Engineer: The target is an integron-associated effector binding protein domain-containing protein, possibly just one domain of it: MANYTIEEKDSFVVLGFGTELKSDYTDYMGINKEKADFWHAVNEDGRLDALKAVATNDYIFIVNEAVNNKMMHYAGVLTDETLPEATRVIQFPKGEYVVVKGEAPTAEELANTVTGIAFGQALQEATDYAYVGGPNAAVVMDQQNGQVYGEMWIPVIKK

The starting design is a 63-residue minibinder: GKTLLEQAKELRDELREIKKNGTEEQLKEVKKAIYIFREMGASIDSDEMRQVLLEIQDAFREQ

Predicted complex (target, then binder):
Amino acid sequence: MANYTIEEKDSFVVLGFGTELKSDYTDYMGINKEKADFWHAVNEDGRLDALKAVATNDYIFIVNEAVNNKMMHYAGVLTDETLPEATRVIQFPKGEYVVVKGEAPTAEELANTVTGIAFGQALQEATDYAYVGGPNAAVVMDQQNGQVYGEMWIPVIKK
Amino acid sequence: GKTLLEQAKELRDELREIKKNGTEEQLKEVKKAIYIFREMGASIDSDEMRQVLLEIQDAFREQ
Repeated sequence: MANYTIEEKDSFVVLGFGTELKSDYTDYMGINKEKADFWHAVNEDGRLDALKAVATNDYIFIVNEAVNNKMMHYAGVLTDETLPEATRVIQFPKGEYVVVKGEAPTAEELANTVTGIAFGQALQEATDYAYVGGPNAAVVMDQQNGQVYGEMWIPVIKK
Repeated sequence: GKTLLEQAKELRDELREIKKNGTEEQLKEVKKAIYIFREMGASIDSDEMRQVLLEIQDAFREQ
């Protein structure tokens, strides 16, 4: 049985730099390589630092959103500001969320772990709720003692 | 290429067919494809897409 909660959240906005994932969605290895290459670039070229400079807290958002038949993946922060190079303001709705908490040695492992539990198990167990689309995020919240802590946030509706 | 809506419908139909006539290995594979598709976070901008996603989730929970 997956450990998850249902949490009510006010609406919020994530400012992100994004990339289109161009692999077929069934090409799991290709999708994961594109995500890894994107995060490596954002960490190395100053884009993540630019986001952190305008963020209202220390959370880093790893966002999935498919719009206009494009699979998009974003690195983002909580802020109402903009950046000249920022490509997307991602609106998360007020409402109920499936939340899976976790920890791992790296942010990548954390995101993979909480996303896998959320989509592979928690959404199926939360029978009073449905995920019918919208942006979802793995949220990196803290790092202590060689561990990264965070959560997967999935907006859901009551069935 | 196919639209996201067309892909969702194919996944729904494949899941239904495999649940009736498929192997456990085929079921594992279609469920994995559906997990990856759902992670994409398709925009809630179509009643038809919303309905297809609900049908997929209901089929997951059966049995």

How does it sit?

Analyst: The structures and binding outcomes here are all computed, and none is measured. The binder's first helix meets target Y25 and N69. Its second spans target Y25, Y28 and F119, and that helix's end and the following loop make backbone hydrogen bonds with target E65, A66 and G134. The third lies along target L123 to V132 and reaches K159. This design is our first baseline.

Engineer: Binder A42, in that loop, bonds backbone to backbone with target G134. Is A42T predicted to bind more strongly than the baseline?

Analyst: No, equivalent, so alanine stays. Threonine keeps the bond, which needs no side-chain atoms, and that may explain the tolerance.

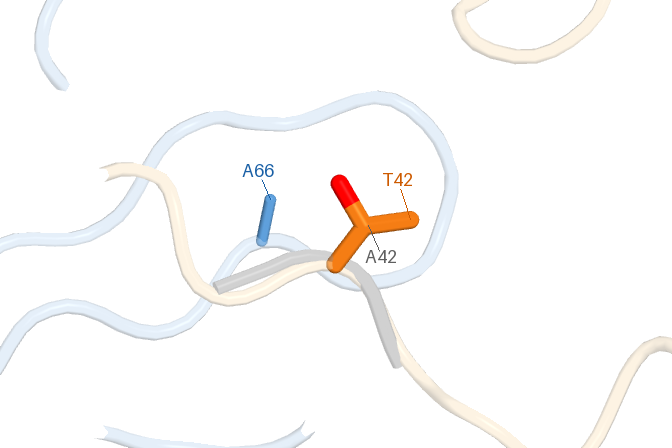
Binder swap A42T beside target A66, with the old side chain gray, the new one orange and target residues blue. These views use one predicted model apiece and draw its polar contacts as dashes; the text counts only contacts that most of the models share.

Engineer: Binder R38, on the second helix, rests against target F119. Is R38F expected to bind worse?

Analyst: No, it's better, and becomes the baseline. Phenylalanine touches target L123 and Y131 as well as F119. This largely nonpolar patch probably suits an aromatic ring better than a charged side chain.

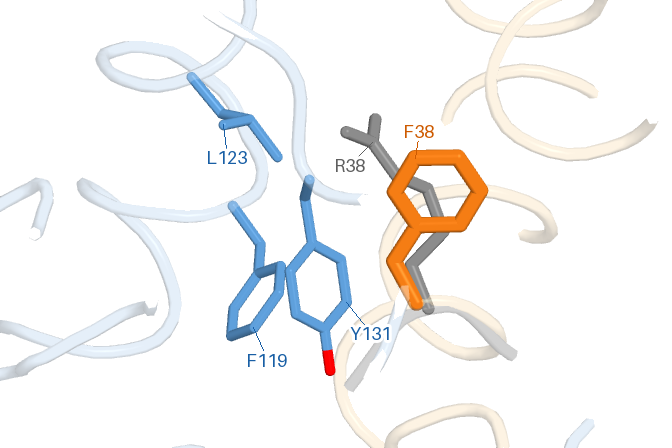
Binder swap R38F with target F119, L123 and Y131.

Engineer: Binder R50, on the third helix, touches target V132. What is the predicted consequence of R50W?

Analyst: Decline. Tryptophan keeps V132 and adds target I157, while binder I44 loses target G133. The bulky ring may disturb the neighboring loop's fit.

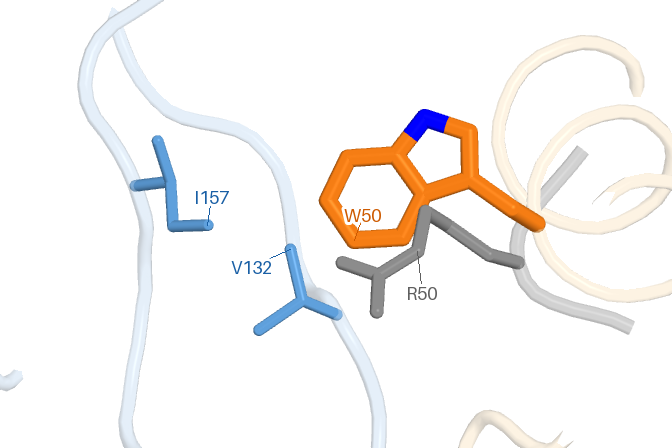
Binder swap R50W with target V132 and I157.

Engineer: In the baseline, loop residue S43 only grazes target A66. Does S43K gain or lose modelled affinity?

Analyst: It loses affinity. Lysine merely brushes target E65, A66 and G134, and although contacts form elsewhere, binder R50 and L53 both come off target V132. The longer side chain may shift how the third helix sits.

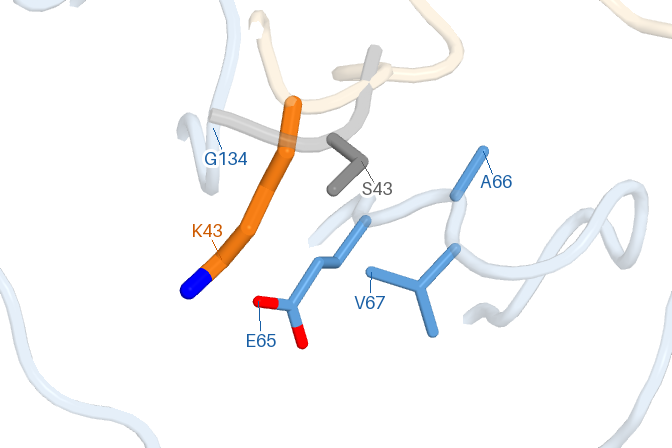
Binder swap S43K with target E65, A66, V67 and G134.

Engineer: Binder F37, on the second helix, lies against target Y25. Is F37V predicted to make the binder stickier?

Analyst: No, far less sticky. Valine still touches Y25, so the contacts alone don't explain the size of the drop. Plausibly it fills less space than the ring, and its branching near the backbone suits a helix poorly.

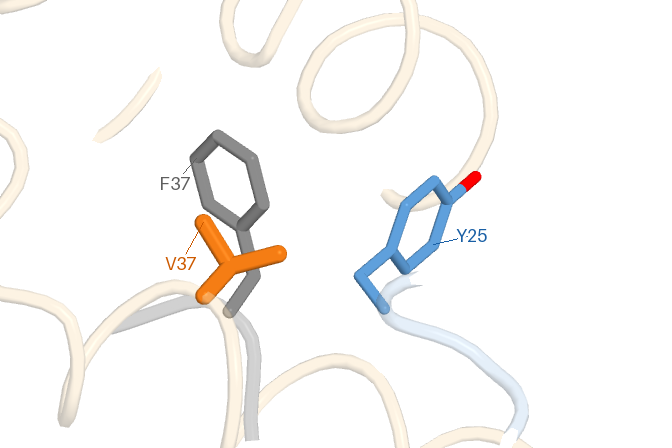
Binder swap F37V with target Y25.

Engineer: Binder K2, in the opening loop, has no steady target contact, and third-helix L54 touches target V132. How would predicted binding shift with K2N/L54R?

Analyst: It would likely weaken. Neither new residue holds a contact, and binder R50 and L53 also lose V132. Losing nonpolar cover on that valine is a plausible cause, though the swaps aren't tested separately.

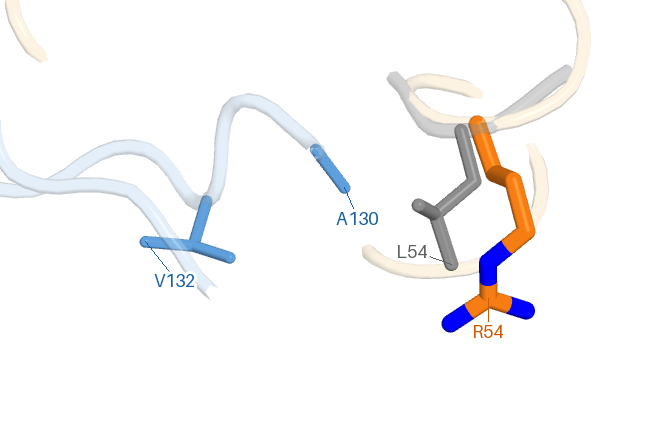
Binder swap L54R with target A130 and V132.

Engineer: Binder T3, in the opening loop, touches target N69, and first-helix Q7 touches target Y25. Is T3R/Q7L a stronger binder in the predictions?

Analyst: No, equivalent, so the baseline stands. Both positions keep their partners, while target Y25 gains binder M40 and loses binder L11. This edge seems to accept quite different side chains.

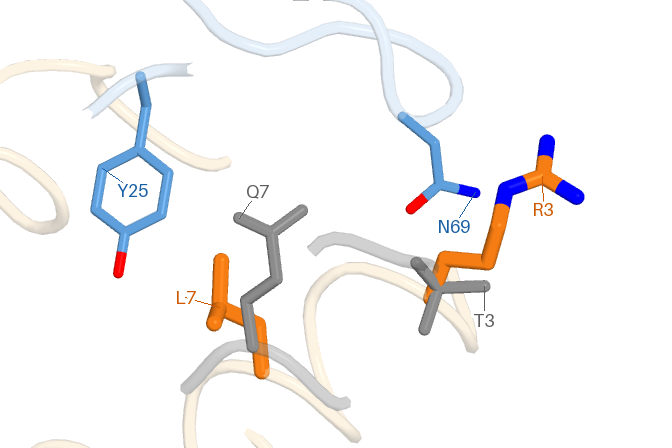
Binder swaps Q7L and T3R with target Y25 and N69.

Engineer: Second-helix E39 forms a salt bridge with target K35, touches T115 and F119, and hydrogen-bonds through its backbone to N64 and N136. Binder R50 sits against target V132. Is E39Y/R50M predicted to bind worse?

Analyst: Yes, far worse. No reliable bound arrangement emerges, so there are no new contacts to describe. Tyrosine cannot supply the salt bridge's negative charge, which may matter, but the methionine could contribute too.

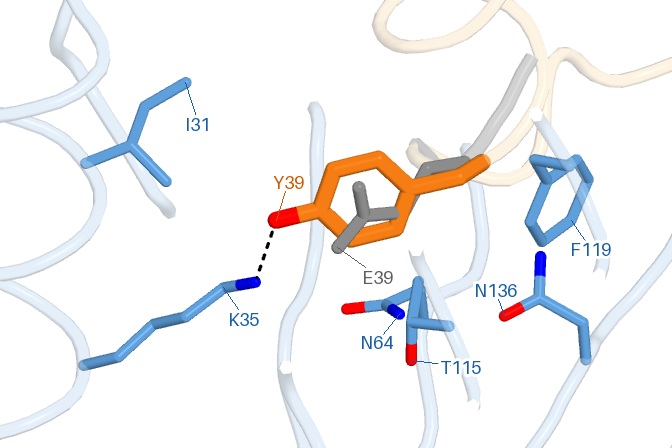
Binder swap E39Y with target I31, K35, N64, T115, F119 and N136.

Engineer: First-helix L4 touches target N69 and bonds to it through its own backbone. A verdict on the computed effect of L4I?

Analyst: None. Isoleucine keeps both interactions, as seems reasonable for a similarly sized nonpolar residue. Leucine stays.

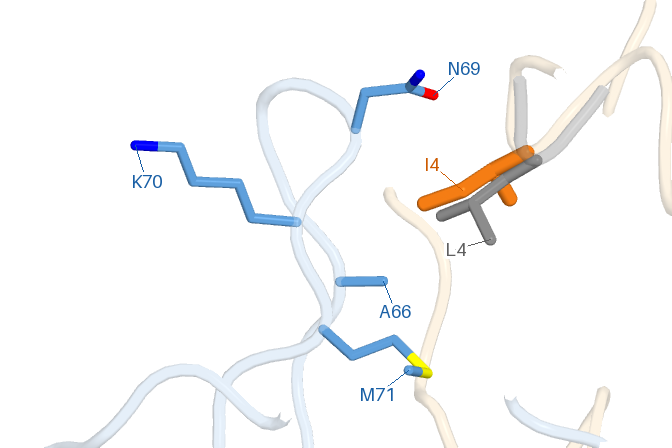
Binder swap L4I with target A66, N69, K70 and M71.

Engineer: First-helix L11 leans on target Y25. Third-helix Q57 touches target A130 and Y131 and bonds to the latter's backbone. Does L11G/Q57F gain or lose predicted affinity?

Analyst: It loses a great deal, and the candidate can't be placed on the target with confidence. Glycine removes a nonpolar side chain and may loosen the helix, while phenylalanine can't make glutamine's hydrogen bond. Either or both could be responsible.

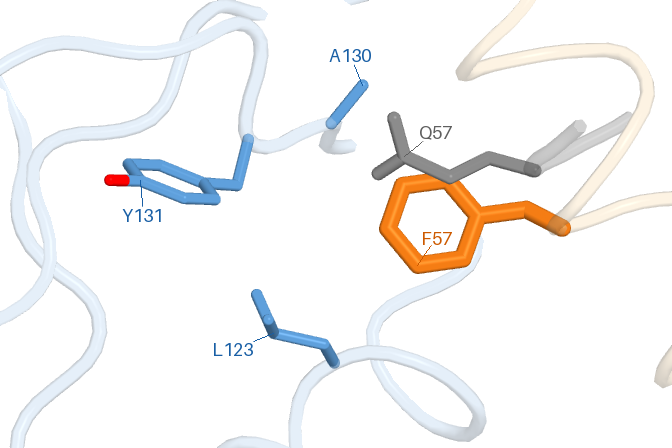
Binder swap Q57F with target L123, A130 and Y131.

Engineer: Binder D58, on the third helix, forms a salt bridge with target K159. Is D58P expected to make the binder stickier?

Analyst: No, far less sticky. Proline holds no steady contact, and binder Y35 and R61 lose hydrogen bonds to target G120 and L123, respectively. Besides removing the charge, proline probably distorts the helix.

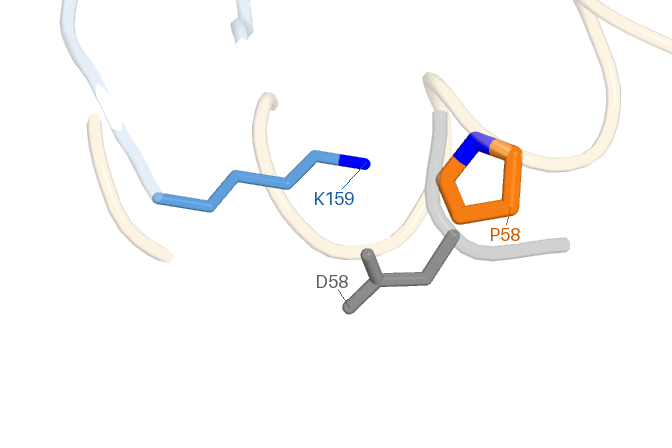
Binder swap D58P with target K159.

Engineer: How would modelled binding shift if that same partner of target K159 took the swap D58E?

Analyst: It would probably not shift. Glutamate keeps the salt bridge, suggesting that either acid's length will do. Aspartate stays.

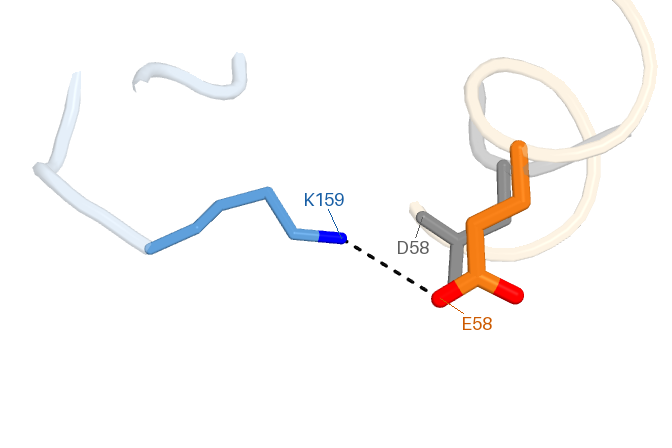
Binder swap D58E with target K159.

Engineer: On the second helix, binder Y35 touches target F119, G120 and Q124 and bonds to G120's backbone. Binder F38 covers target F119, L123 and Y131. Is Y35K/F38I predicted to be stronger?

Analyst: No, weaker. Lysine still touches F119 and G120 but loses Q124 and the hydrogen bond, and isoleucine misses L123. The rings probably cover this surface more fully, though their shares can't be separated.

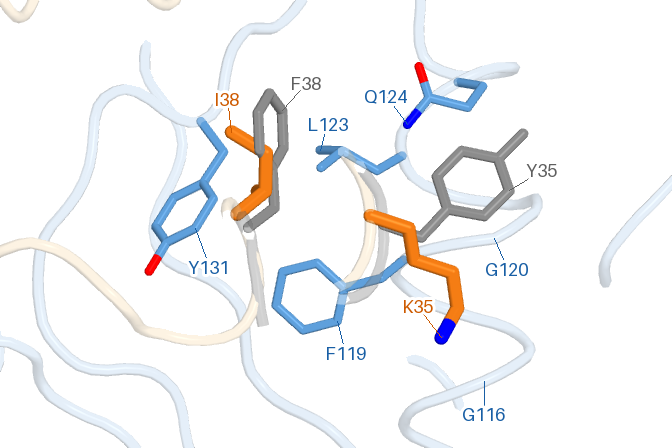
Binder swaps F38I and Y35K with target G116, F119, G120, L123, Q124 and Y131.

Engineer: Late in the third helix, F60 touches target Q124. Binder R61 bonds to the backbones of target L123, A126 and Y129, touches T127 and sits near the like-charged K159. Is F60N/R61Y expected to bind worse?

Analyst: Yes, worse. Asparagine hardly reaches Q124, and tyrosine rests on Q124 without arginine's hydrogen bonds. Binder Y35 also loses its bond to target G120. Together these losses seem to outweigh any relief from charge repulsion.

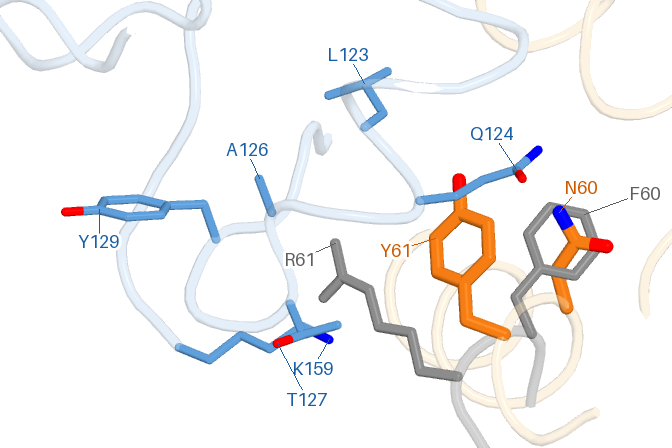
Binder swaps R61Y and F60N with target L123, Q124, A126, T127, Y129 and K159.

Engineer: Second-helix I36 touches target Y25, and the binder's loop residue I44 touches target G133. The predicted effect of I36S/I44T?

Analyst: Improvement. Both swaps join R38F in the baseline. Serine bonds to target Y25's backbone and touches Y25 and Y28, while threonine just skims V132. Binder A33 also gains a backbone bond to target Y28. The small serine may let the helix settle closer, but neither swap is tested alone.

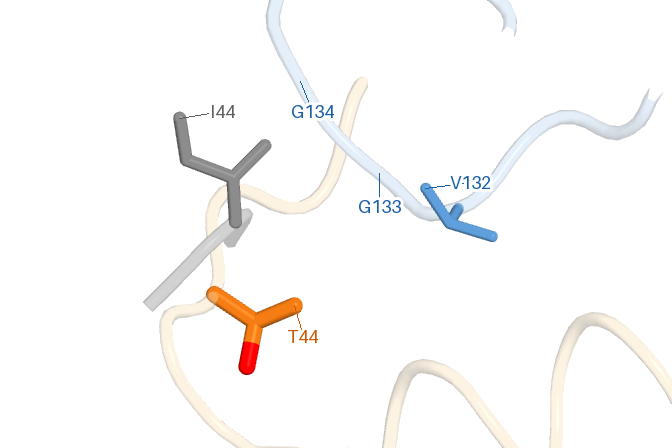
Binder swap I44T with target V132, G133 and G134.

Engineer: Third-helix L53 now lies against target Y131 and V132. Does L53W gain or lose computed affinity?

Analyst: It loses affinity. Tryptophan keeps both partners and adds target G133, and binder T44 gains a bond to target V132's backbone. The contacts don't explain the decline, though the ring may be too bulky here.

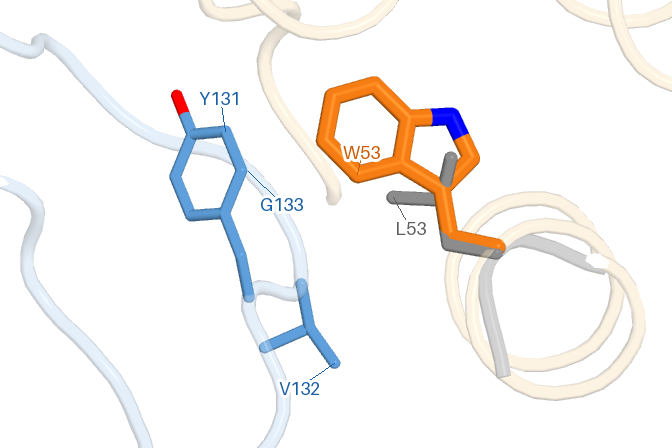
Binder swap L53W with target Y131, V132 and G133.

Engineer: Binder M40, near the second helix's end, touches target M71 and pairs backbones with E65 and A66. Is M40N predicted to make the binder stickier?

Analyst: Yes, likely stickier, and it is carried forward. Asparagine trades those contacts for a hydrogen bond to target K35. Binder G41 and S43 lose backbone bonds to target A66, but binder L4, A42 and S43 gain packing against target M71, Y131 and A66, respectively. A polar partner for the lysine, with this resettling, may account for the gain.

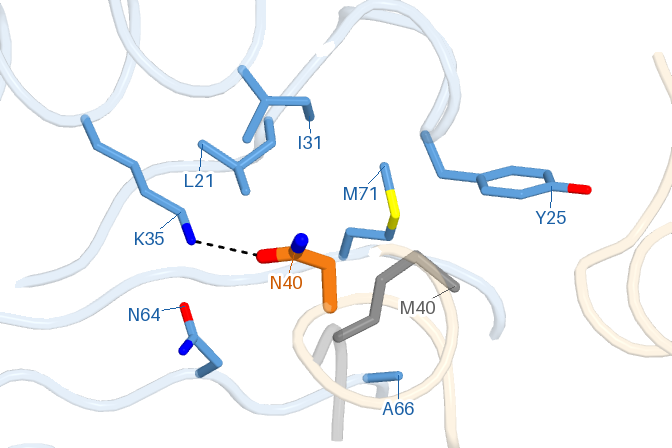
Binder swap M40N with target L21, Y25, I31, K35, N64, A66 and M71.

Engineer: Which candidate ranks best overall?

Analyst: The one carrying I36S/R38F/M40N/I44T, predicted to bind far better than the start, with a confidently modelled interface: GKTLLEQAKELRDELREIKKNGTEEQLKEVKKAIYSFFENGASTDSDEMRQVLLEIQDAFREQ

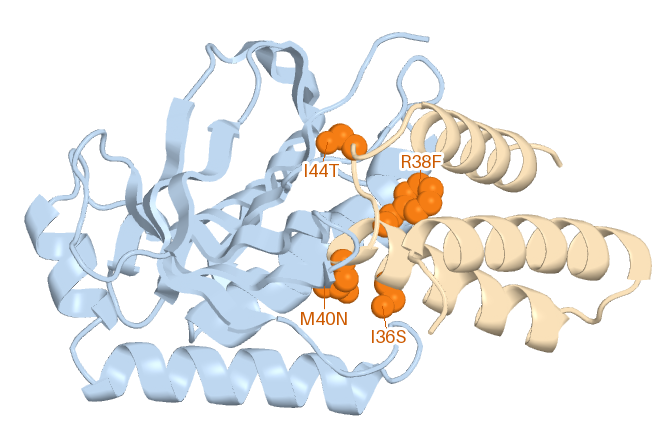
The whole final complex, with the target pale blue, the binder pale orange and the side chains that differ from the start as orange spheres.

Engineer: So what does this target want from a binder?

Analyst: On the binder's second helix, the predictions favor aromatic F37 against target Y25 and F38 against target F119, L123 and Y131, with polar N40 facing target K35. Paired swaps lend less direct support to binder Y35, an acid at 39, and small hydroxyl side chains at 36 and 44. On the third helix, the predictions favor R50 and leucines at 53 and 54 around target V132, and either acid at 58 for target K159. Binder Q57 and R61 supply hydrogen bonds to the target's backbone, though the evidence for them, as for L54 and F60, comes from pairs.

Binder positions 3, 4, 7 and 42 tolerate the swaps tried. The predictions disfavor tryptophan at 50 or 53 despite its extra contacts, lysine at 43, and especially valine at 37, proline at 58, and the pairs E39Y/R50M and L11G/Q57F.